The target is a DUF493 domain-containing protein from an unclassified Desulfuromonas, and the sequence here may be just one domain of it. The site is mostly an exposed beta-sheet surface, mixing hydrophobic side chains with lysines and an arginine, bordered by a helix and the N-terminal loop.

Target sequence: MMSKGDELLDFPCDYMFKAVGPAAIDEQFQQRVIAAVRRVVDVPVDGVKLRESSGKAYLAVTVLVRLVNRDQLERIYAELRGLEGLKFLL

The binder is a 118-residue nanobody (VHH), which starts as: QVQLQESGGGLVQAGGSLRLSCAASGYTSGIINTGWYRQAPGKEREFVAAINFIGLTMYADSVKGRFTISRDNAKNTVYLQMNSLKPEDTAVYYCAAELLSRPGIEYWGQGTQVTVSS

Predicted structure:
């Protein structure tokens, strides 16, 4: 539920998306996350951070971007929710 | 610069409920997400639930429908309401927070024990 949180965002702003999915050796999940965000906004190379879980079952992909309006925020979440392999999205 | 303190753990019978609290102090204005994790003896720490700055929530499949994460911004506190508890929920529960200024760095609490007896 995205109720009160929307009131705290003053655009333009920096925002951090975190998507968790399979830690495959072929890097397909992280590429899908980056591509999904790039359909809406620029994603600089230094704006992506990766962290593997203990045991390497999962990969957390953190994408830091600049958002200029709420439409971009909503479109990015919509793109990310549809990703194959998505386990969690924050 | 941010400190987290869990509370609310204890011993409860199967089918019972507990509410855990994660109180944040220090530099709390930069917290972008807060999550709950748990670790049973001899097992790896596992994700339970998280809530982000704008109120979006996520749950592990094993707890969906039984656990609810929520936040009270006035108290800088995140809660985990745990209903229909099972012996397999027995673990030390930790909260963790991530700050926008330090992506990828997690600040952890000390943990609170939850024991569910059959």
């Amino acid at each position: 539920m995205m109720s009160k949180g929307d009131e705290l965002l003053d655009f333009p702003c920096d925002y951090m998306f975190k998507a968790v999915g399979p830690a495959a050796i072929d890097e397909q999940f992280q590429q899908r996350v980056i591509a999904a965000v790039r359909r809406v906004v620029d994603v600089p190379v230094d704006g992506v951070k990766l962290r593997e879980s203990s045991g390497k079952a999962y990969l957390a992909v953190t994408v830091l971007v600049r958002l200029v309006n709420r439409d971009q925020l909503e479109r990015i979440y919509a793109e990310l929710r549809g990703l194959e392999g998505l386990k969690f999205l924050l | 610069q941010v400190q987290l303190q869990e509370s609310g753990g204890g011993l409860v019978q199967a089918g019972g409920s507990l509410r855990l609290s994660c109180a944040a102090s220090g530099y709390t204005s930069g917290i972008i997400n807060t999550g709950w994790y748990r670790q049973a003896p001899g097992k790896e720490r596992e994700f339970v639930a998280a809530i982000n700055f704008i109120g979006l929530t996520m749950y592990a499949d094993s707890v969906k429908g039984r656990f609810t994460i929520s936040r009270d911004n006035a108290k800088n506190t995140v809660y985990l309401q745990m209903n229909s508890l099972k012996p397999e929920d027995t673990a030390v529960y930790y909260c963790a927070a991530e700050l926008l200024s330090r992506p990828g760095i997690e600040y952890w609490g000390q943990g609170t024990q939850v024991t569910v007896s059959s």

Nothing here is measured: the structures are predictions, and every judgment about binding is computed from them. Residues are numbered sequentially along each chain, not by an antibody scheme. Each round mutates the baseline, meaning the best design so far.

## Round 1: Ala50 to Ser

Mutating Ala50 to Ser in CDR2 is predicted to destabilize the complex severely. The alanine methyl rests against target Leu90, while the serine variant has no reliably modelled binding position. A hydroxyl is costly to bury without a hydrogen-bond partner, and a leucine side chain offers none, which may explain the loss.

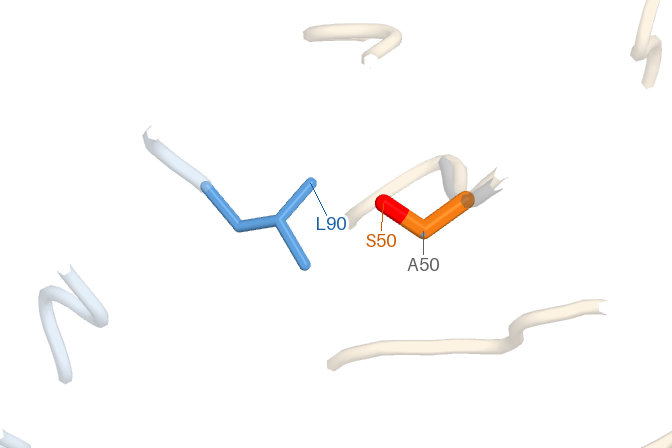
Ala50 to Ser beside target Leu90, overlaid on the earlier pose, with the old side chain gray, the new one orange and the target blue. These views use one predicted model apiece and draw its polar contacts as dashes; only those that persist from model to model count as bonds in the text.

## Round 2: Ile54 to Leu, Glu98 to Gln

With Ile54 to Leu in CDR2 and Glu98 to Gln in CDR3, predicted affinity is much lower. In the baseline, Ile54 nestles among target Gly5, Leu9, Tyr15 and Tyr77, and Glu98 touches target Met16 and forms a salt bridge with Lys18. The variant cannot be placed with confidence. Both mutations look conservative, but one moves a branch point and the other removes a charge, so either could be responsible.

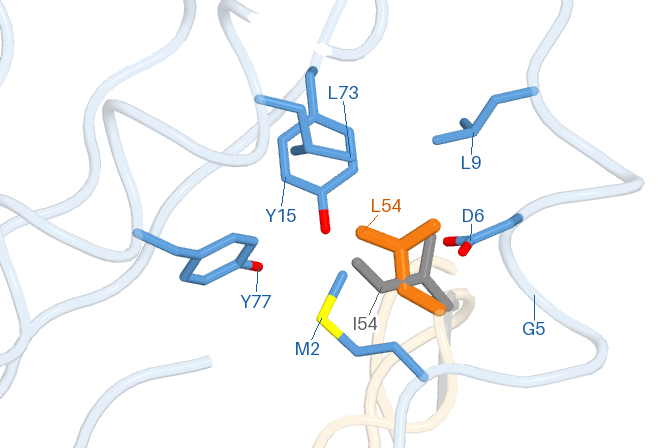
Ile54 to Leu, overlaid on the earlier pose, among target residues including Gly5, Leu9, Tyr15 and Tyr77.

## Round 3: Ile54 to Asn, Glu98 to Ile

Combining Ile54 to Asn with Glu98 to Ile is predicted to be very harmful. No trustworthy complex emerges, so any explanation rests on the old contacts. Asparagine brings a polar amide to the greasy patch around target Leu9, and isoleucine cannot pair with the charge of target Lys18. Their effects can't be separated here.

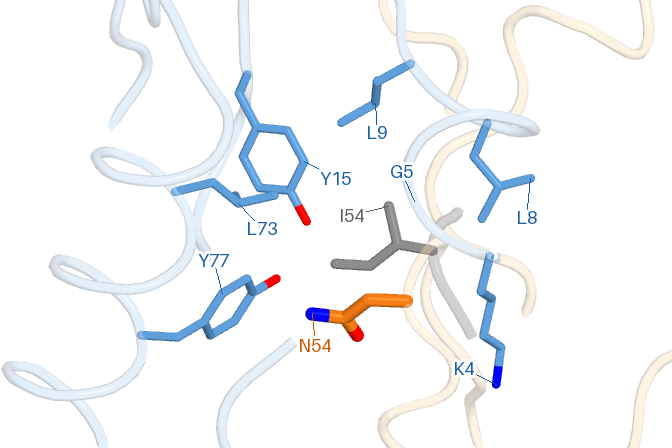
Ile54 to Asn, with target Gly5, Leu8, Leu9, Tyr15 and Tyr77 nearby.

## Round 4: Ala50 to Val

Ala50 to Val lowers predicted affinity, though less drastically than serine does. Valine keeps the hydrophobic character that suits target Leu90, yet the binding arrangement becomes uncertain. With both a polar and a bulkier replacement scoring below alanine, the likely reading is that this spot needs something small as well as nonpolar.

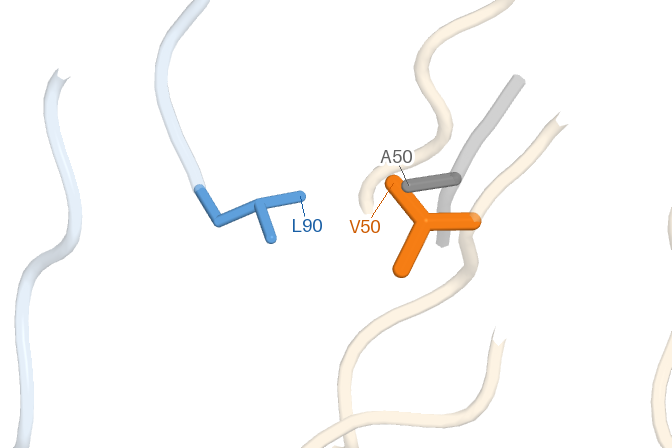
Ala50 to Val next to target Leu90.

## Round 5: Leu56 to Thr

Leu56 to Thr, in CDR2, is predicted to destabilize the complex greatly. The leucine lies against Tyr77 on the target's helix, and with threonine there is no dependable model of the interface. Being shorter and partly polar, threonine probably covers the aromatic ring poorly.

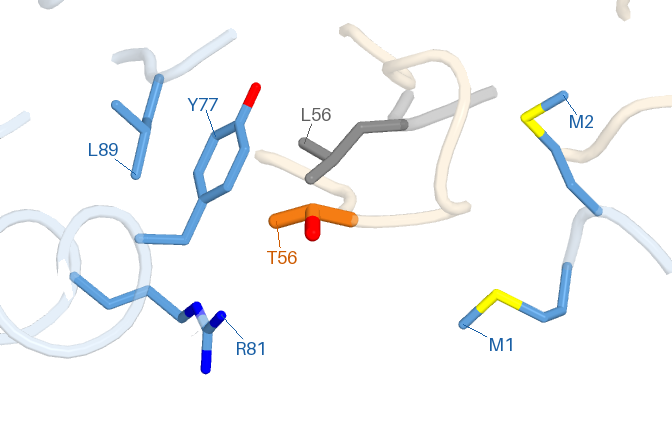
Leu56 to Thr, with target residues including Tyr77, Arg81 and Leu89.

## Round 6: Ile54 to Tyr, Glu98 to Ser

Ile54 to Tyr together with Glu98 to Ser gives far lower predicted affinity, so the starting design remains the baseline. Where the variant would sit is unclear. Tyrosine may be too large for the space by target Leu9 and Tyr15, and serine gives up the salt bridge to target Lys18. Because the positions change together, neither can take the blame alone.

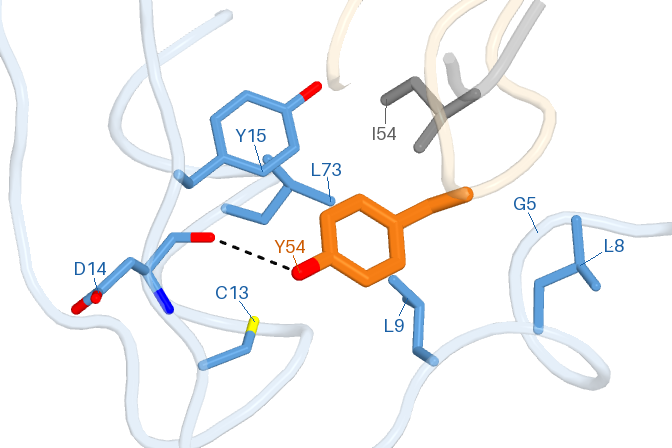
Ile54 to Tyr amid target residues including Leu8, Leu9, Tyr15 and Leu73.

## Round 7: Met58 to Val

Met58 to Val in CDR2 is predicted to stabilize the complex, and it enters the baseline. Methionine reaches across target Phe88, Leu89 and Leu90, whereas valine meets only Phe88 and Leu90. The contacts alone don't explain the gain. One possibility is that a compact, beta-branched residue suits the nanobody's strand and covers this hydrophobic patch with less flexibility to lose on binding.

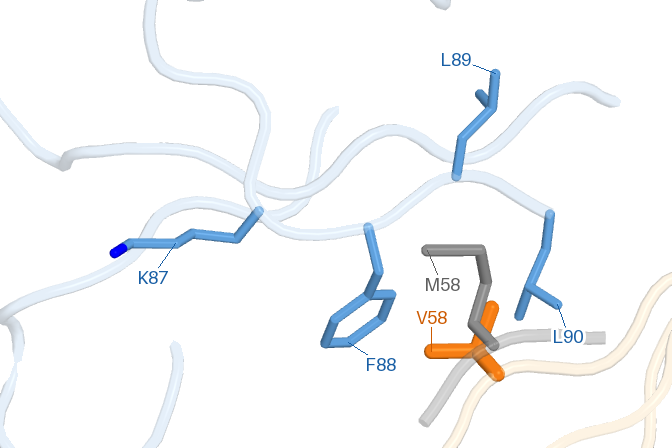
Met58 to Val alongside target Lys87, Phe88, Leu89 and Leu90.

## Round 8: Asn33 to His, Pro103 to Phe

Asn33 to His in CDR1 plus Pro103 to Phe in CDR3 is predicted to be helpful, and both are carried forward. Asn33 contacts only target Leu90. Histidine keeps that contact, adds Met16 and Lys18, and hydrogen-bonds to the Met16 backbone. Pro103 merely grazes target Met16, Lys49, Thr62 and Leu64, while phenylalanine settles onto all of them and extends to Gly47 and Val48.

Elsewhere, binder Asp61 regains the salt bridge to target Lys87 seen in the starting design. Binder Glu98 loses touch with target Met16, and binder Glu106 loses its salt bridge to target Lys18. Fuller coverage of the sheet plausibly outweighs those losses, but the credit belongs to the pair.

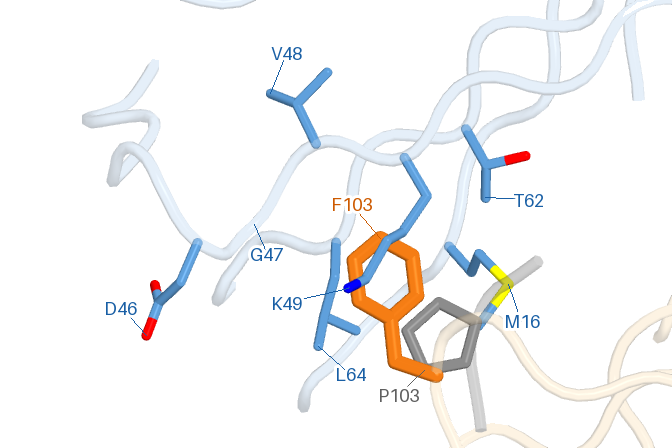
Pro103 to Phe, with target Met16, Gly47, Val48, Lys49, Thr62 and Leu64.

## Round 9: Ile32 to Ser

Predicted affinity is higher after Ile32 to Ser in CDR1, making this variant the baseline. Isoleucine touches target Tyr15 and Met16, and serine retains only Met16. The hydrogen bond from binder His33 to the Met16 backbone also goes, as does the contact between binder Ile54 and target Tyr77. These losses don't account for an improvement, although a smaller residue might let the neighboring loops sit more comfortably.

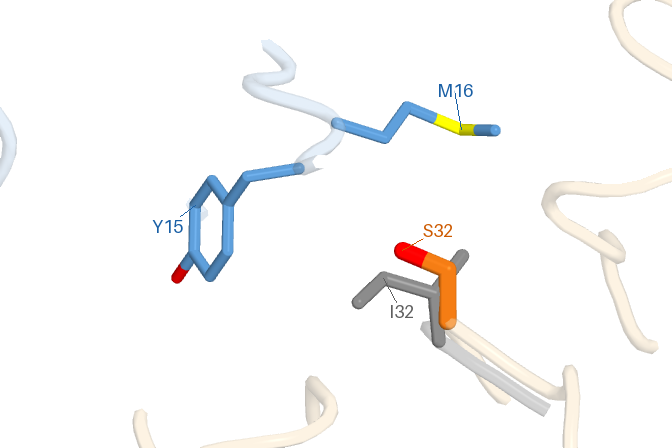
Ile32 to Ser near target Tyr15 and Met16.

## Round 10: Ser32 to Leu, Asn52 to Leu

Ser32 to Leu, paired with Asn52 to Leu in CDR2, is predicted to be strongly destabilizing. In the baseline, Ser32 touches target Met16, and Asn52 hydrogen-bonds to target Tyr15 and Tyr77 while leaning on Leu90. The variant yields no convincing placement. Leucine is close to asparagine in size but cannot make those bonds, and renewed bulk at binder position 32 could also contribute.

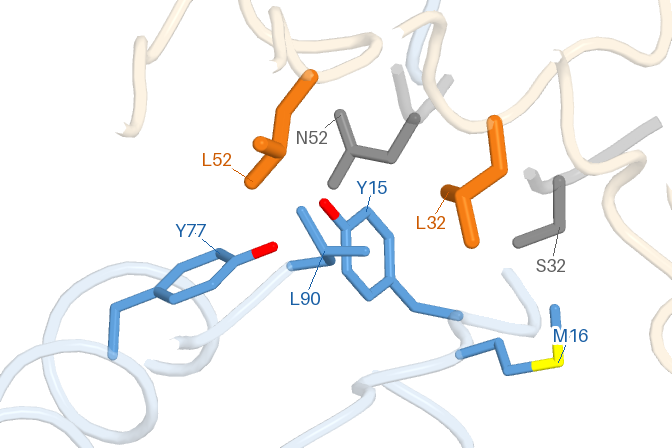
Ser32 to Leu and Asn52 to Leu, with target Tyr15, Met16, Tyr77 and Leu90.

## Round 11: Ile54 to Asn, Tyr59 to Arg

The CDR2 pair Ile54 to Asn and Tyr59 to Arg is predicted to be harmful. At this stage Ile54 contacts target Leu9 and Tyr15, and its backbone hydrogen-bonds to target Ser3. Asparagine touches target Asp6 and Tyr15 and hydrogen-bonds to the latter, but gives up Leu9 and Ser3. Binder residue 59 only skims target Phe88 in either form. The new hydrogen bond may not repay the lost hydrophobic contact, though an effect of the arginine cannot be excluded.

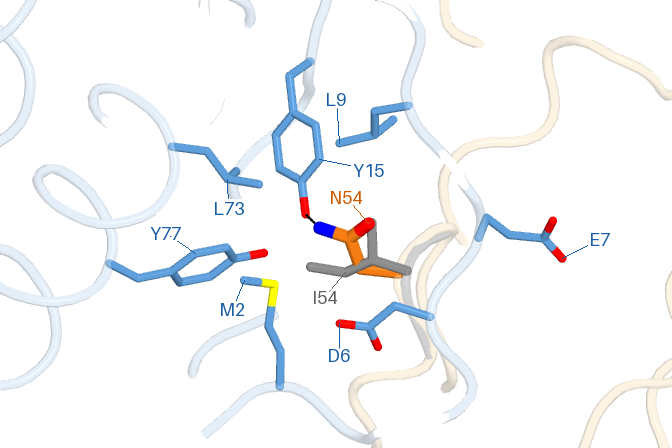
Ile54 to Asn among target residues including Asp6, Leu9, Tyr15 and Tyr77.

## Round 12: Phe103 to Lys

Phe103 to Lys is predicted to be harmless but no real gain, so phenylalanine stays. The ring's broad footprint on the sheet shrinks to a glancing contact with target Lys49, and binder Ser32 loses target Met16. Other CDR3 residues may compensate: Glu98 now touches target Met16, Leu100 reaches target Leu64, and Arg102 makes a backbone hydrogen bond to target Lys49. An extensive set of contacts does not by itself make a residue essential.

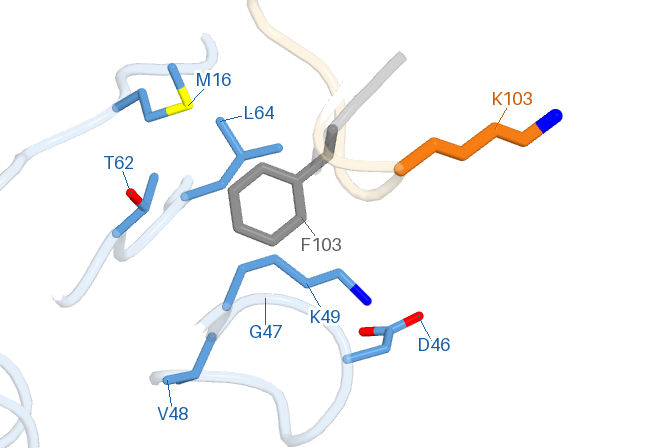
Phe103 to Lys, with target residues including Met16, Lys49, Thr62 and Leu64.

## Round 13: Glu106 to Ile

Glu106 to Ile in CDR3 leaves predicted affinity about the same and is not adopted. Glutamate both lies against target Arg51 and forms a salt bridge with it, while isoleucine keeps only the nonpolar contact. The charge pair seems to add little, as is common when water competes for both partners.

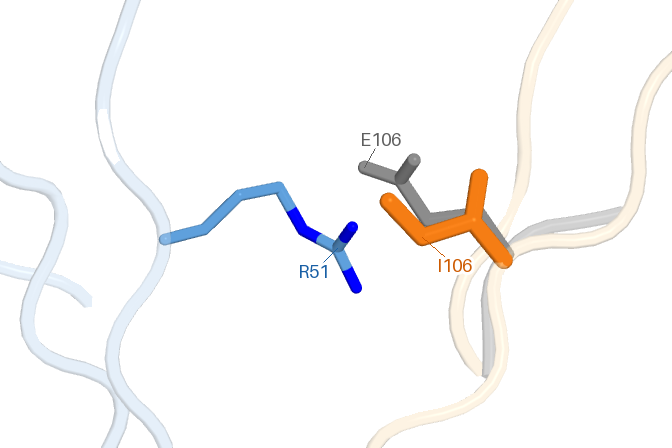
Glu106 to Ile beside target Arg51.

## Round 14: Tyr59 to Phe

Tyr59 to Phe is predicted to be essentially neutral, and the baseline keeps its tyrosine. Either ring only brushes target Phe88, so the hydroxyl appears to have no important job at the interface.

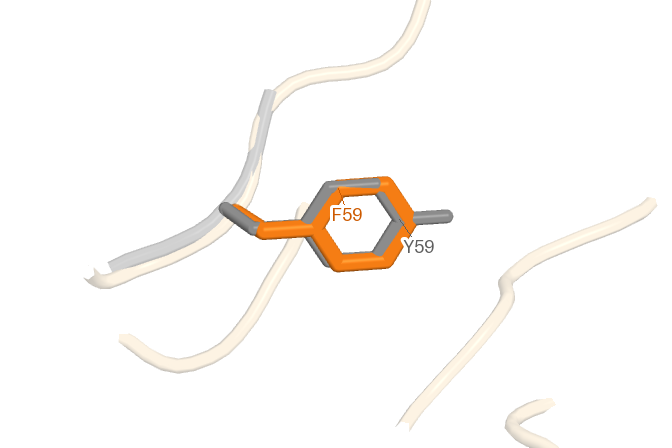
Tyr59 to Phe, with no target residue close enough to be drawn.

## Round 15: Asn52 to Val, Leu100 to Tyr

Asn52 to Val, with Leu100 to Tyr in CDR3, is predicted to do substantial harm. Valine touches target Tyr77 and Leu90 but loses the hydrogen bonds to Tyr15 and Tyr77. Leu100 lies along target Asp14, Tyr15 and Met16, whereas tyrosine contacts Leu9 and Tyr15 and makes a backbone-to-backbone hydrogen bond with Met16.

The nanobody also shifts on the target. Its Ile54 gains target Leu73 and Tyr77 and its Glu98 gains Met16, but its Ser32 and His33 both leave Met16, and His33 leaves Lys18 too. As in round 10, the missing asparagine is a reasonable suspect, though it is never mutated alone.

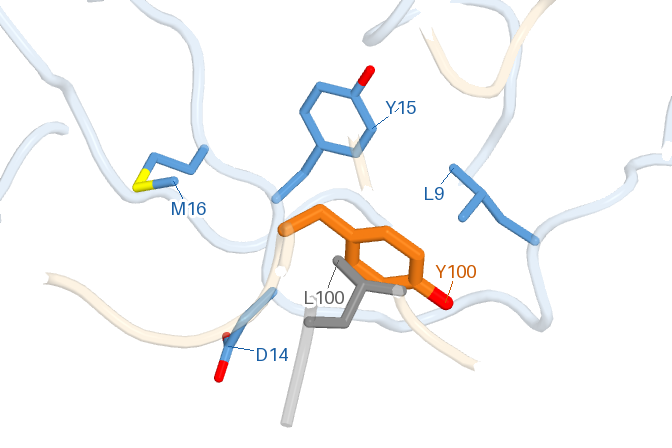
Leu100 to Tyr, with the old binder overlaid on the new pose, near target Leu9, Asp14, Tyr15 and Met16.

## Round 16: His33 to Gln

His33 to Gln is predicted to destabilize the complex, so histidine is retained. Glutamine keeps the contacts with target Lys18 and Leu90 and even adds a hydrogen bond to Lys18. However, it loses target Met16, and the backbone hydrogen bond from binder Gly104 to target Arg51 disappears. The flat histidine ring probably fills this space better than a flexible amide.

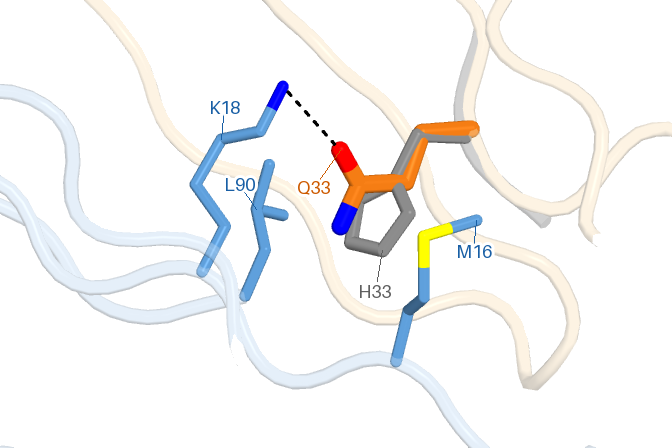
His33 to Gln, with target Met16, Lys18 and Leu90.

## The resulting design and what the target wants

The best design is the baseline from round 9, carrying Ile32 to Ser, Asn33 to His, Met58 to Val and Pro103 to Phe. Its predicted affinity is far higher than that of the starting design, and its interface is modelled with confidence.

Final sequence: QVQLQESGGGLVQAGGSLRLSCAASGYTSGISHTGWYRQAPGKEREFVAAINFIGLTVYADSVKGRFTISRDNAKNTVYLQMNSLKPEDTAVYYCAAELLSRFGIEYWGQGTQVTVSS

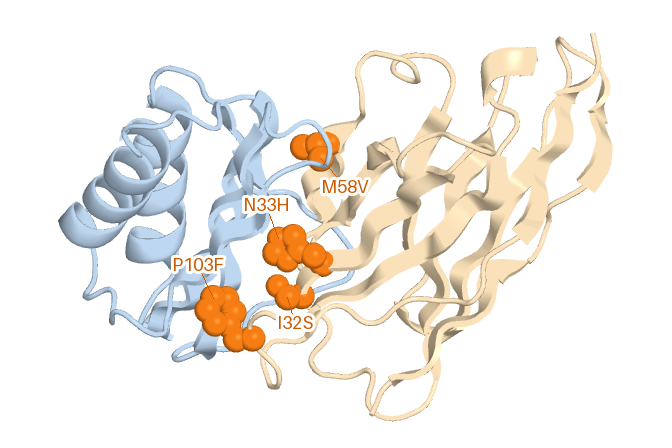
The whole final complex, with the target pale blue, the binder pale orange and the side chains that differ from the start as orange spheres.

The predictions favor a closely fitted, mostly hydrophobic CDR2. That means a small Ala50 by target Leu90, a compact Val58 over target Phe88 and Leu90, and Leu56 against target Tyr77. They also favor keeping Ile54 by target Leu9 and Tyr15, Asn52 hydrogen-bonded to both target tyrosines, and Glu98 paired with target Lys18, although the evidence for these three comes only from double mutations.

Around target Met16, the preferred CDR1 has a small serine at position 32 and a histidine ring at 33. In CDR3, Leu100 and Phe103 cover the adjoining sheet, while framework Phe47, Asp61 and Glu44 meet target Phe88, Lys87 and Ser54, respectively. Binder positions 59, 103 and 106 look more forgiving, each accepting a substitution with little predicted change.

The predictions argue against adding polarity or bulk at binder position 50, putting a short polar residue at 56, or trading snug nonpolar contact for an extra hydrogen bond. On this surface they appear to reward fit more than sheer amount of contact.